# An antibody Fv against a MarR family transcriptional regulator

The binder covered a largely helical surface on a DNA-binding MarR family transcriptional regulator from Actinomycetes. A helix near the C-terminus formed most of this surface, bordered by part of an earlier helix and neighbouring loops. All structures and binding effects described here were computed, not measured.

Target: MISFGPELVGRTEKTLGALLHRNLVDTGLDEREYVTLRVASTLTSTEDLSDAVFARAHFTEAAELVATLTERGLLSHGRLSPTGSALLDRILSRAAGQSAAIWSGLPDADVATTTRVLNTVLARADAVLSE

Starting antibody Fv: VH: EVQLLESGGGLVQPGGSLRLSCAASGFTISNNAMSWVRQAPGKGLEWVSTISKSFGKTYDAESVKGRFTISRDNSKNTLYLQMNSLRAEDTAVYYCAKLDFDPDNPMGGDFFDPWGQGTLVTVSS VL: QSALTQPRSVSGSPGQSVTISCTGTRSDVGNFNYVSWYQQHPGKAPKVIIYDDSKRPSGVPDRFSGSKSGNTASLTISGLQAEDEADYYCSALGSERWLFGGGTKVTVL

Co-folded model of the target and the binder:
Amino acid sequence: MISFGPELVGRTEKTLGALLHRNLVDTGLDEREYVTLRVASTLTSTEDLSDAVFARAHFTEAAELVATLTERGLLSHGRLSPTGSALLDRILSRAAGQSAAIWSGLPDADVATTTRVLNTVLARADAVLSE
Amino acid sequence: EVQLLESGGGLVQPGGSLRLSCAASGFTISNNAMSWVRQAPGKGLEWVSTISKSFGKTYDAESVKGRFTISRDNSKNTLYLQMNSLRAEDTAVYYCAKLDFDPDNPMGGDFFDPWGQGTLVTVSS
Amino acid sequence: QSALTQPRSVSGSPGQSVTISCTGTRSDVGNFNYVSWYQQHPGKAPKVIIYDDSKRPSGVPDRFSGSKSGNTASLTISGLQAEDEADYYCSALGSERWLFGGGTKVTVL
Repeated sequence: MISFGPELVGRTEKTLGALLHRNLVDTGLDEREYVTLRVASTLTSTEDLSDAVFARAHFTEAAELVATLTERGLLSHGRLSPTGSALLDRILSRAAGQSAAIWSGLPDADVATTTRVLNTVLARADAVLSE
Repeated sequence: EVQLLESGGGLVQPGGSLRLSCAASGFTISNNAMSWVRQAPGKGLEWVSTISKSFGKTYDAESVKGRFTISRDNSKNTLYLQMNSLRAEDTAVYYCAKLDFDPDNPMGGDFFDPWGQGTLVTVSS
Repeated sequence: QSALTQPRSVSGSPGQSVTISCTGTRSDVGNFNYVSWYQQHPGKAPKVIIYDDSKRPSGVPDRFSGSKSGNTASLTISGLQAEDEADYYCSALGSERWLFGGGTKVTVL
């Protein structure tokens, strides 16, 4: 059993990332491009996509990712295009069974505590980065 | 059996408003992208609006942008089209359609299947 | 104005082949824009007969075939039958919107 801390969080992220990579096979997307589309799917009307990708995913190449995805027709005017939305939906549909197997059935109290703790750690890490 | 059933069409004066409904059965509306497509009398098919499966992103034809709003109520398994500032040019049969795709071809495209029977909207003085 | 150009009508005798063209721009019909085709009989809703340029849904006869080359998609109906008399529409998702062709009336002589 891995104790709560950076190693557990890191291995969890790496393992989930390996599954994402498998789901992106044959889609023409790499992980950074997929994450950029995911950021675009939740972008508010006032947010700039490149800024949001940098802030949320810490990709220094955010502007290049946005330009590449725009050239491919998956983004339009800094927003998710109908084509990009359709591709993202297909990827999420491919992953749906895996997601259910991983995340369903967790006790509500454990999920609530984990949510509170991880958001606290995230907020503290963000504050340190801003120093 | 997958079915789509439109309702809410009728006669309305220019500048008026109307809300169309599309009741879905045999599938869960939130698990699918959904569209409205219209056909003016004696004319071809024209795409009106789409709501995406994930995150409910909406896309509207330029001819209706700002006037029409696509939405869904997942608890009622129903798609809506709110039509405001109606014009004579909006006179058409309005079809509800589900977007589908081939799960074995992740790089493939979406297509409209099935379609509802349509509901007639007439905008006339 | 449809964004995809189709002929207004085509006709053929029973047993013959007819081909309907659907031409758009590179950005609308090209490499990443799959074409679907719909059959519509009078007074009925459209029904998909081709998707992903050339694939047939279950229940669609194999005399319907689709292809795409450059910016032009084609629907071919071989072994033409009386029930094939209908309107036919192509469709593609462009970068900003869904597109439909203007429709082609197929007449069986």

Numbering runs sequentially along each chain. At the start, the heavy-chain CDR-H2 loop lay against target S41, the L80 to S85 stretch, D89 and S93, while CDR-H3 met T27 and R90. The light-chain CDR-L3 loop reached target S76, P82 and T83.

## Trial 1: heavy-chain K53R + M107L

Due to heavy-chain K53R + M107L, the predicted interaction was undermined. In CDR-H2, K53 had rested against target D89 and hydrogen-bonded to D89 and S93; in CDR-H3, M107 had leaned on target T27. Arginine keeps the charge but is bulkier, and leucine branches where methionine is flexible. The variant could not be placed reliably, and either swap may have been responsible.

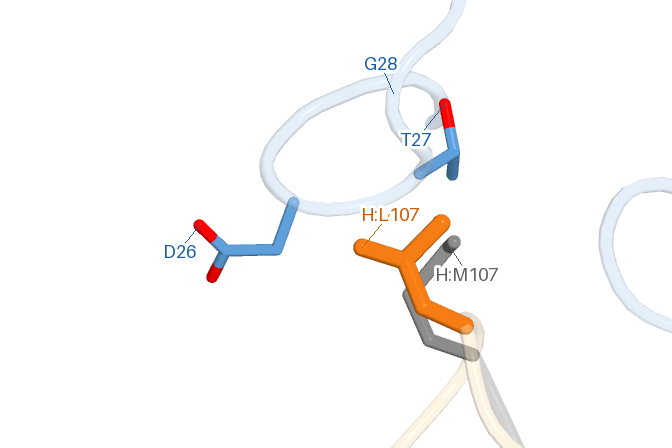
Heavy-chain M107L near target D26, T27 and G28, with the old side chain gray, the new one orange and target residues blue. Here and below, any dashes link polar atoms that lie close in one sampled model; only those that persist from model to model count as bonds in the text.

## Trial 2: heavy-chain A33I

The binder with heavy-chain A33I was predicted to underperform the best design so far by a wide margin. A33, in CDR-H1, had made no steady contact with the target, yet isoleucine left the binding position uncertain. Its branch right beside the backbone may have been hard to accommodate.

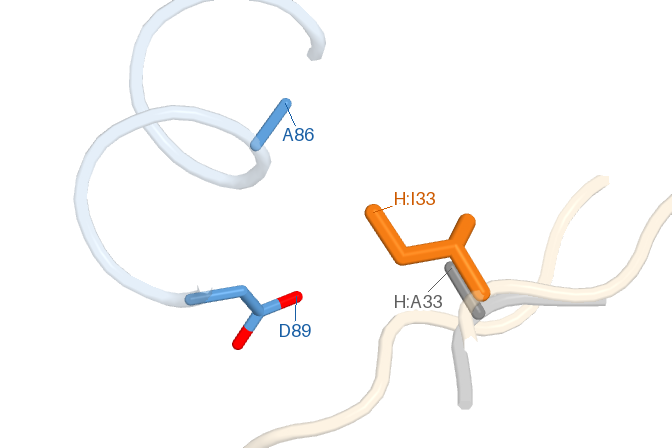
Heavy-chain A33I beside target A86 and D89.

## Trial 3: heavy-chain G108F

Heavy-chain G108F gave the advantage in predicted binding to the best design so far. The backbone hydrogen bond from this CDR-H3 position to target R90 survived, but the ring found no partner, and heavy-chain F101 lost its contact with R90. Replacing glycine probably disturbed the loop's arrangement around that arginine.

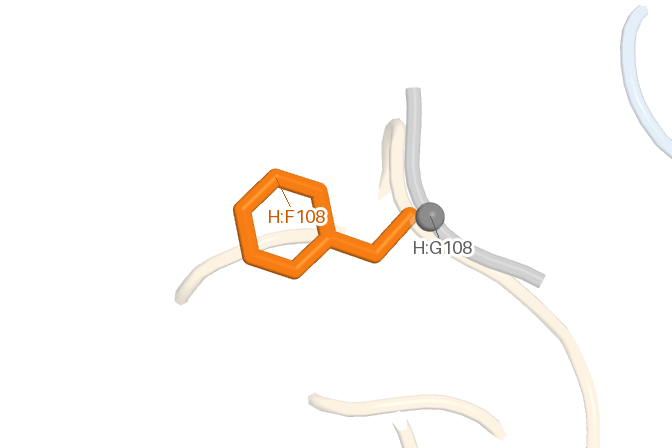
Heavy-chain G108F, with no target residue close enough to be drawn.

## Trial 4: heavy-chain F55L

Grafting heavy-chain F55L onto the best design so far greatly loosened its predicted grip. F55, in CDR-H2, had lain against target S41, and with leucine no dependable complex emerged. Hydrophobicity alone was apparently insufficient, suggesting that the ring's size or flat face mattered.

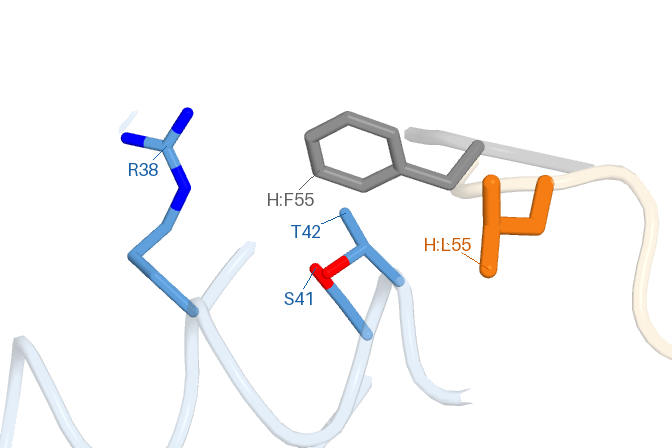
Heavy-chain F55L beside target R38, S41 and T42.

## Trial 5: heavy-chain Y59D + light-chain S95Q

Here heavy-chain Y59D + light-chain S95Q sharply lowered predicted binding. Y59, in CDR-H2, had hydrogen-bonded to the backbone of target L80 and S81 while covering S81, P82 and S85. S95, in CDR-L3, had only grazed target S81, P82 and T83. The variant's placement was uncertain. Aspartate lacks tyrosine's reach and ring, making it the likelier cause, though glutamine may have contributed.

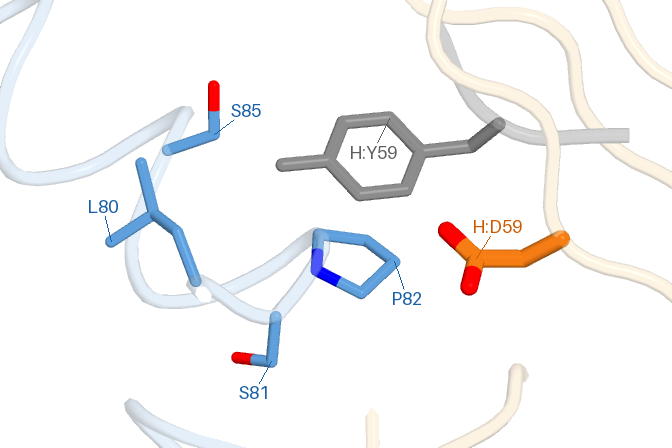
Heavy-chain Y59D beside target L80, S81, P82 and S85.

## Trial 6: heavy-chain S52I

With heavy-chain S52I, the modelled interaction was severely undermined. S52, in CDR-H2, had merely brushed target S85 and D89, but the isoleucine variant had no well-defined position on the target. A larger, branched side chain may have crowded the loop where it approached the helix.

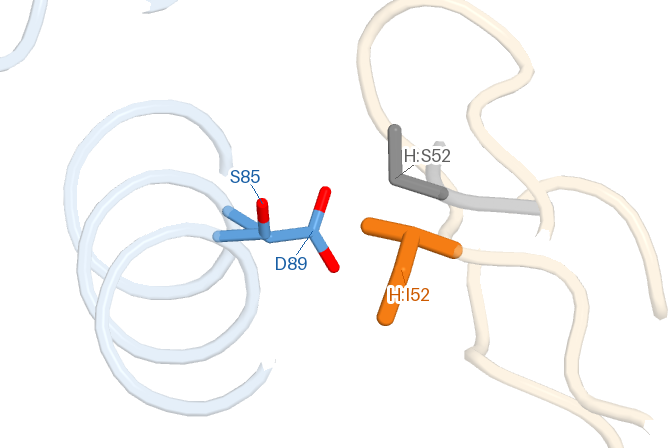
Heavy-chain S52I beside target S85 and D89.

## Trial 7: heavy-chain Y59I + G109R

The binder with heavy-chain Y59I + G109R was expected to fall far short of the best design so far. No trustworthy complex was obtained. Isoleucine could not supply tyrosine's side-chain hydrogen bonding to the backbone of target L80 and S81. In CDR-H3, G109 had been just within reach of target R90, so arginine might also have brought like charges together.

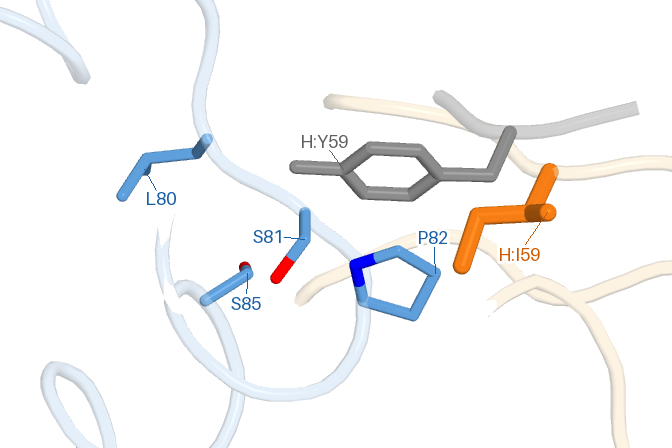
Heavy-chain Y59I beside target L80, S81, P82 and S85.

## Trial 8: heavy-chain S54M + D110V

Heavy-chain S54M + D110V left a large predicted advantage with the best design so far. S54, in CDR-H2, had hydrogen-bonded to target D89 through both backbone and side chain, and D110, in CDR-H3, had formed a salt bridge with target R90. The variant could not be positioned with confidence. Both swaps removed a polar partner from a charged residue, and their effects could not be separated.

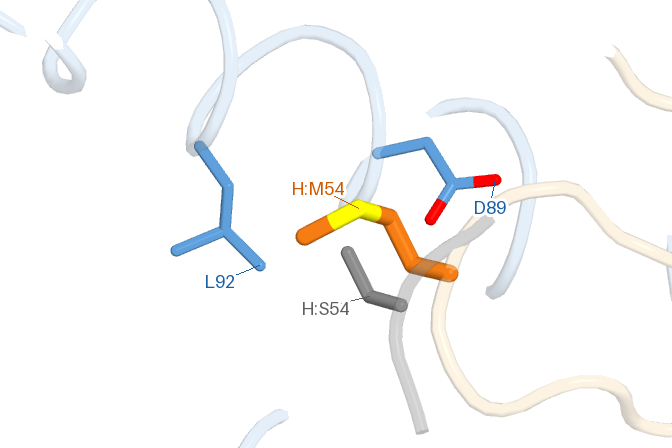
Heavy-chain S54M beside target D89 and L92.

## Trial 9: heavy-chain K53A

Grafting heavy-chain K53A onto the best design so far improved its predicted grip. Alanine gave up lysine's hydrogen bond to target S93 but kept the backbone hydrogen bond and close contact with D89. The contacts alone did not explain the gain; perhaps a small side chain let the loop settle more easily. The swap was carried forward.

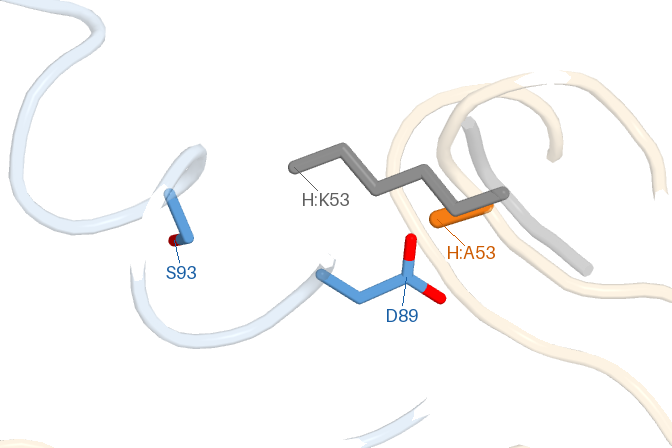
Heavy-chain K53A beside target D89 and S93.

## Trial 10: heavy-chain K57L + P106L

Here heavy-chain K57L + P106L raised predicted binding. In CDR-H2, L57 lost lysine's hydrogen bond to the backbone of target S41, but still touched that residue and reached L80. In CDR-H3, P106 had contacted target R94; leucine nestled among T27, R90, I91 and R94, retaining the backbone hydrogen bond to R90. Either leucine could have helped by burying more nonpolar surface, including the hydrocarbon stems of the arginines. Both were kept.

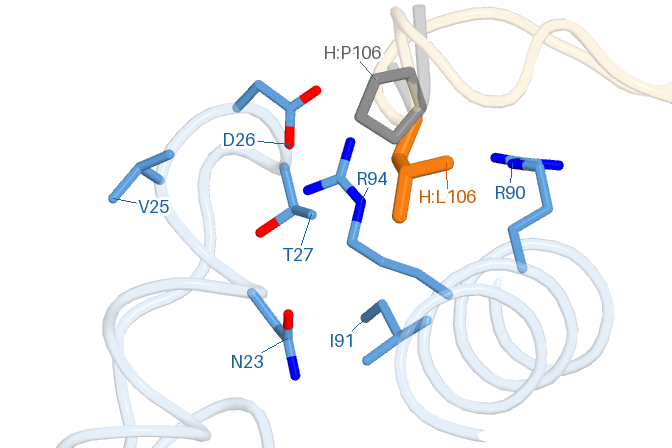
Heavy-chain P106L among target residues including T27, R90, I91 and R94.

## Trial 11: heavy-chain F55D + light-chain E96A

Due to heavy-chain F55D + light-chain E96A, the computed interaction was greatly undermined. By now F55 sat among target R38, S41, T42, L88 and L92, whereas aspartate scarcely reached S41. Heavy-chain L57 also lost target L80. In CDR-L3, alanine forfeited the hydrogen bond from E96 to target S76 and only skimmed P82. Emptying the partly hydrophobic pocket probably mattered, in line with F55L, although the light-chain swap may have added to the loss.

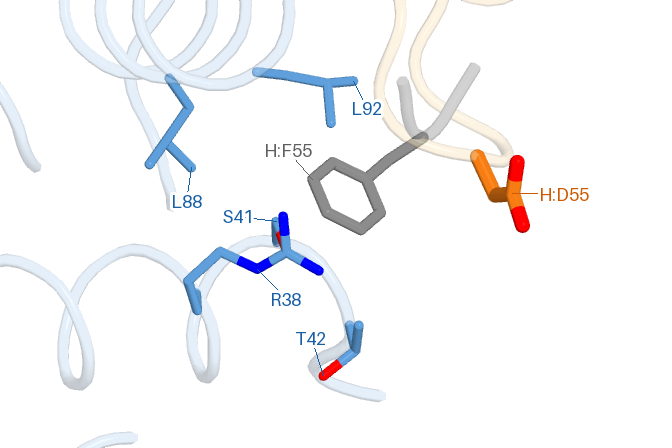
Heavy-chain F55D beside target R38, S41, T42, L88 and L92.

## Trial 12: heavy-chain A33M + light-chain S95T

The binder with heavy-chain A33M + light-chain S95T was predicted to outbind the best design so far. Where alanine had just grazed target D89, methionine lay across S85, A86 and D89. T95, like serine, remained marginal to target S81 and P82, while light-chain W98 gained contact with P82. Unbranched, flexible methionine may have threaded into space that isoleucine could not use, but neither swap was tested alone. Both were retained.

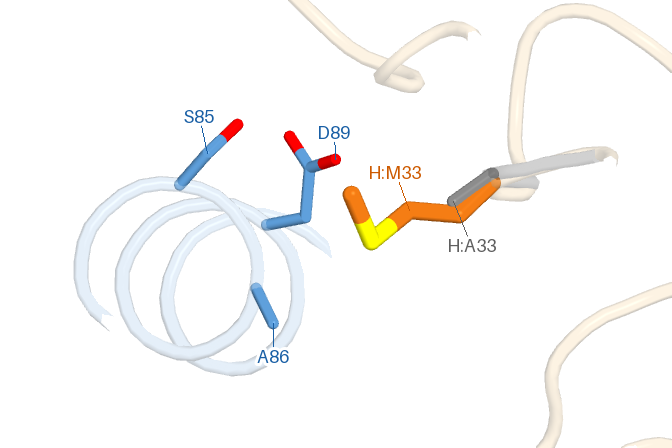
Heavy-chain A33M beside target S85, A86 and D89.

## Trial 13: heavy-chain L106Y

Against heavy-chain L106Y, the best design so far held the advantage in predicted binding. Tyrosine preserved the backbone hydrogen bond to target R90 and contact with R90 and R94, but lost T27 and I91. Heavy-chain M33 also came away from target S85 and D89. The long ring apparently fitted this recess less well than leucine and may have shifted the binder.

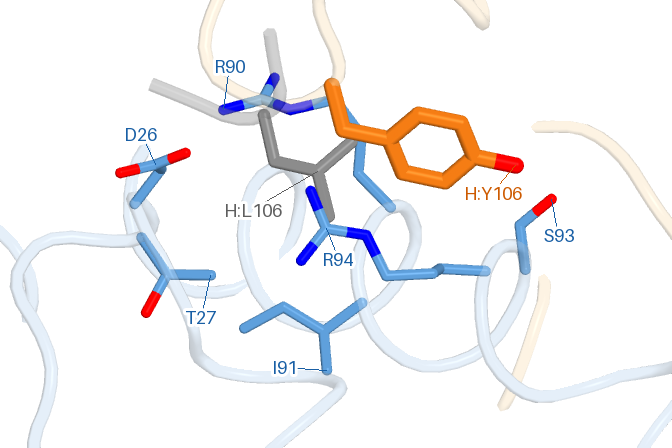
Heavy-chain L106Y among target D26, T27, R90, I91, S93 and R94.

## Trial 14: heavy-chain Y59L + D110M

Adding heavy-chain Y59L + D110M to the best design so far drastically loosened its expected grip. Leucine lacked the hydroxyl suited to the backbone of target L80 and S81, and methionine could not form the salt bridge with R90. No reliable binding arrangement resulted. Every replacement at either position had fared badly, but always alongside another swap, so their separate importance remained an inference.

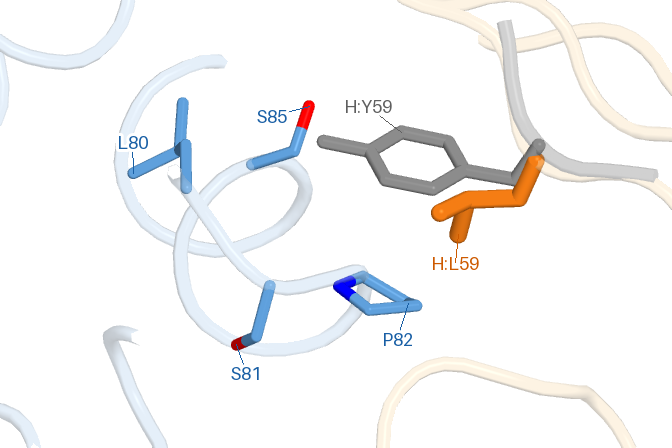
Heavy-chain Y59L, laid onto the earlier design's pose, beside target L80, S81, P82 and S85.

## Trial 15: heavy-chain A53L

Here heavy-chain A53L lowered predicted binding. Leucine maintained alanine's interactions with target D89 and reached L92, but heavy-chain F55 lost contact with L88 and L92. The added contact seemingly came at the neighbouring ring's expense. Alanine's advantage over both lysine and leucine suggested that this position was best kept small.

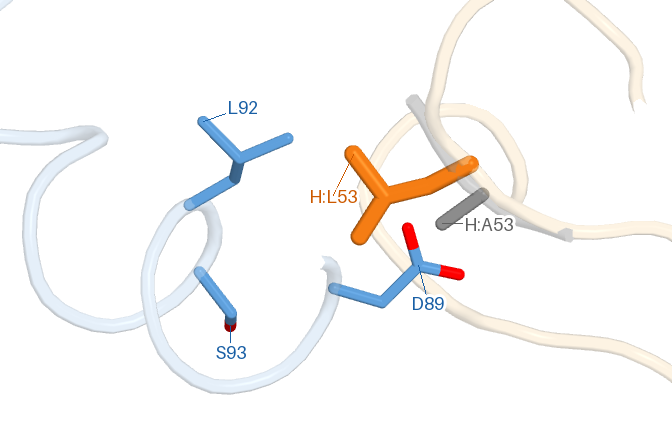
Heavy-chain A53L beside target D89, L92 and S93.

## The final design

The best design overall came from trial 12 and carried heavy-chain A33M + K53A + K57L + P106L with light-chain S95T. It was predicted to bind far better than the starting design, with a confidently modelled interface.

Final antibody Fv: VH: EVQLLESGGGLVQPGGSLRLSCAASGFTISNNMMSWVRQAPGKGLEWVSTISASFGLTYDAESVKGRFTISRDNSKNTLYLQMNSLRAEDTAVYYCAKLDFDPDNLMGGDFFDPWGQGTLVTVSS VL: QSALTQPRSVSGSPGQSVTISCTGTRSDVGNFNYVSWYQQHPGKAPKVIIYDDSKRPSGVPDRFSGSKSGNTASLTISGLQAEDEADYYCSALGTERWLFGGGTKVTVL

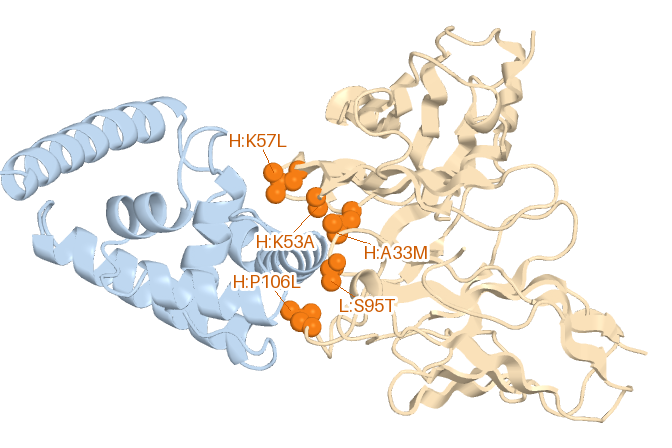
The whole final complex, with the target pale blue, the binder pale orange and side chains that differ from the start as orange spheres.

## What this target wants from a binder

The predictions favored polar anchors surrounded by closely fitted nonpolar side chains. Target D89 took backbone hydrogen bonds from heavy-chain A53 and S54. Target R90 took them from heavy-chain L106 and G108, along with a salt bridge from D110 and contact with F101. Heavy-chain Y59 offered a ring and hydroxyl to the target's L80 to S85 stretch, while light-chain L93 and W98 covered target P82 and light-chain E96 bonded to target S76.

On the heavy chain, the predictions favored phenylalanine at 55, facing target L88 and L92, and small residues at 52, 53 and 108. The favored combinations also included flexible methionine at 33 and leucines at 57 and 106, each introduced as part of a pair.

The heavy-chain changes they disfavored were isoleucine at 33 or 52, bulk at 53 or 108, tyrosine at 106 and loss of the ring at 55, together with pairs that removed Y59 or D110. Extra hydrophobic surface appeared to help only where it fitted without displacing a neighbour.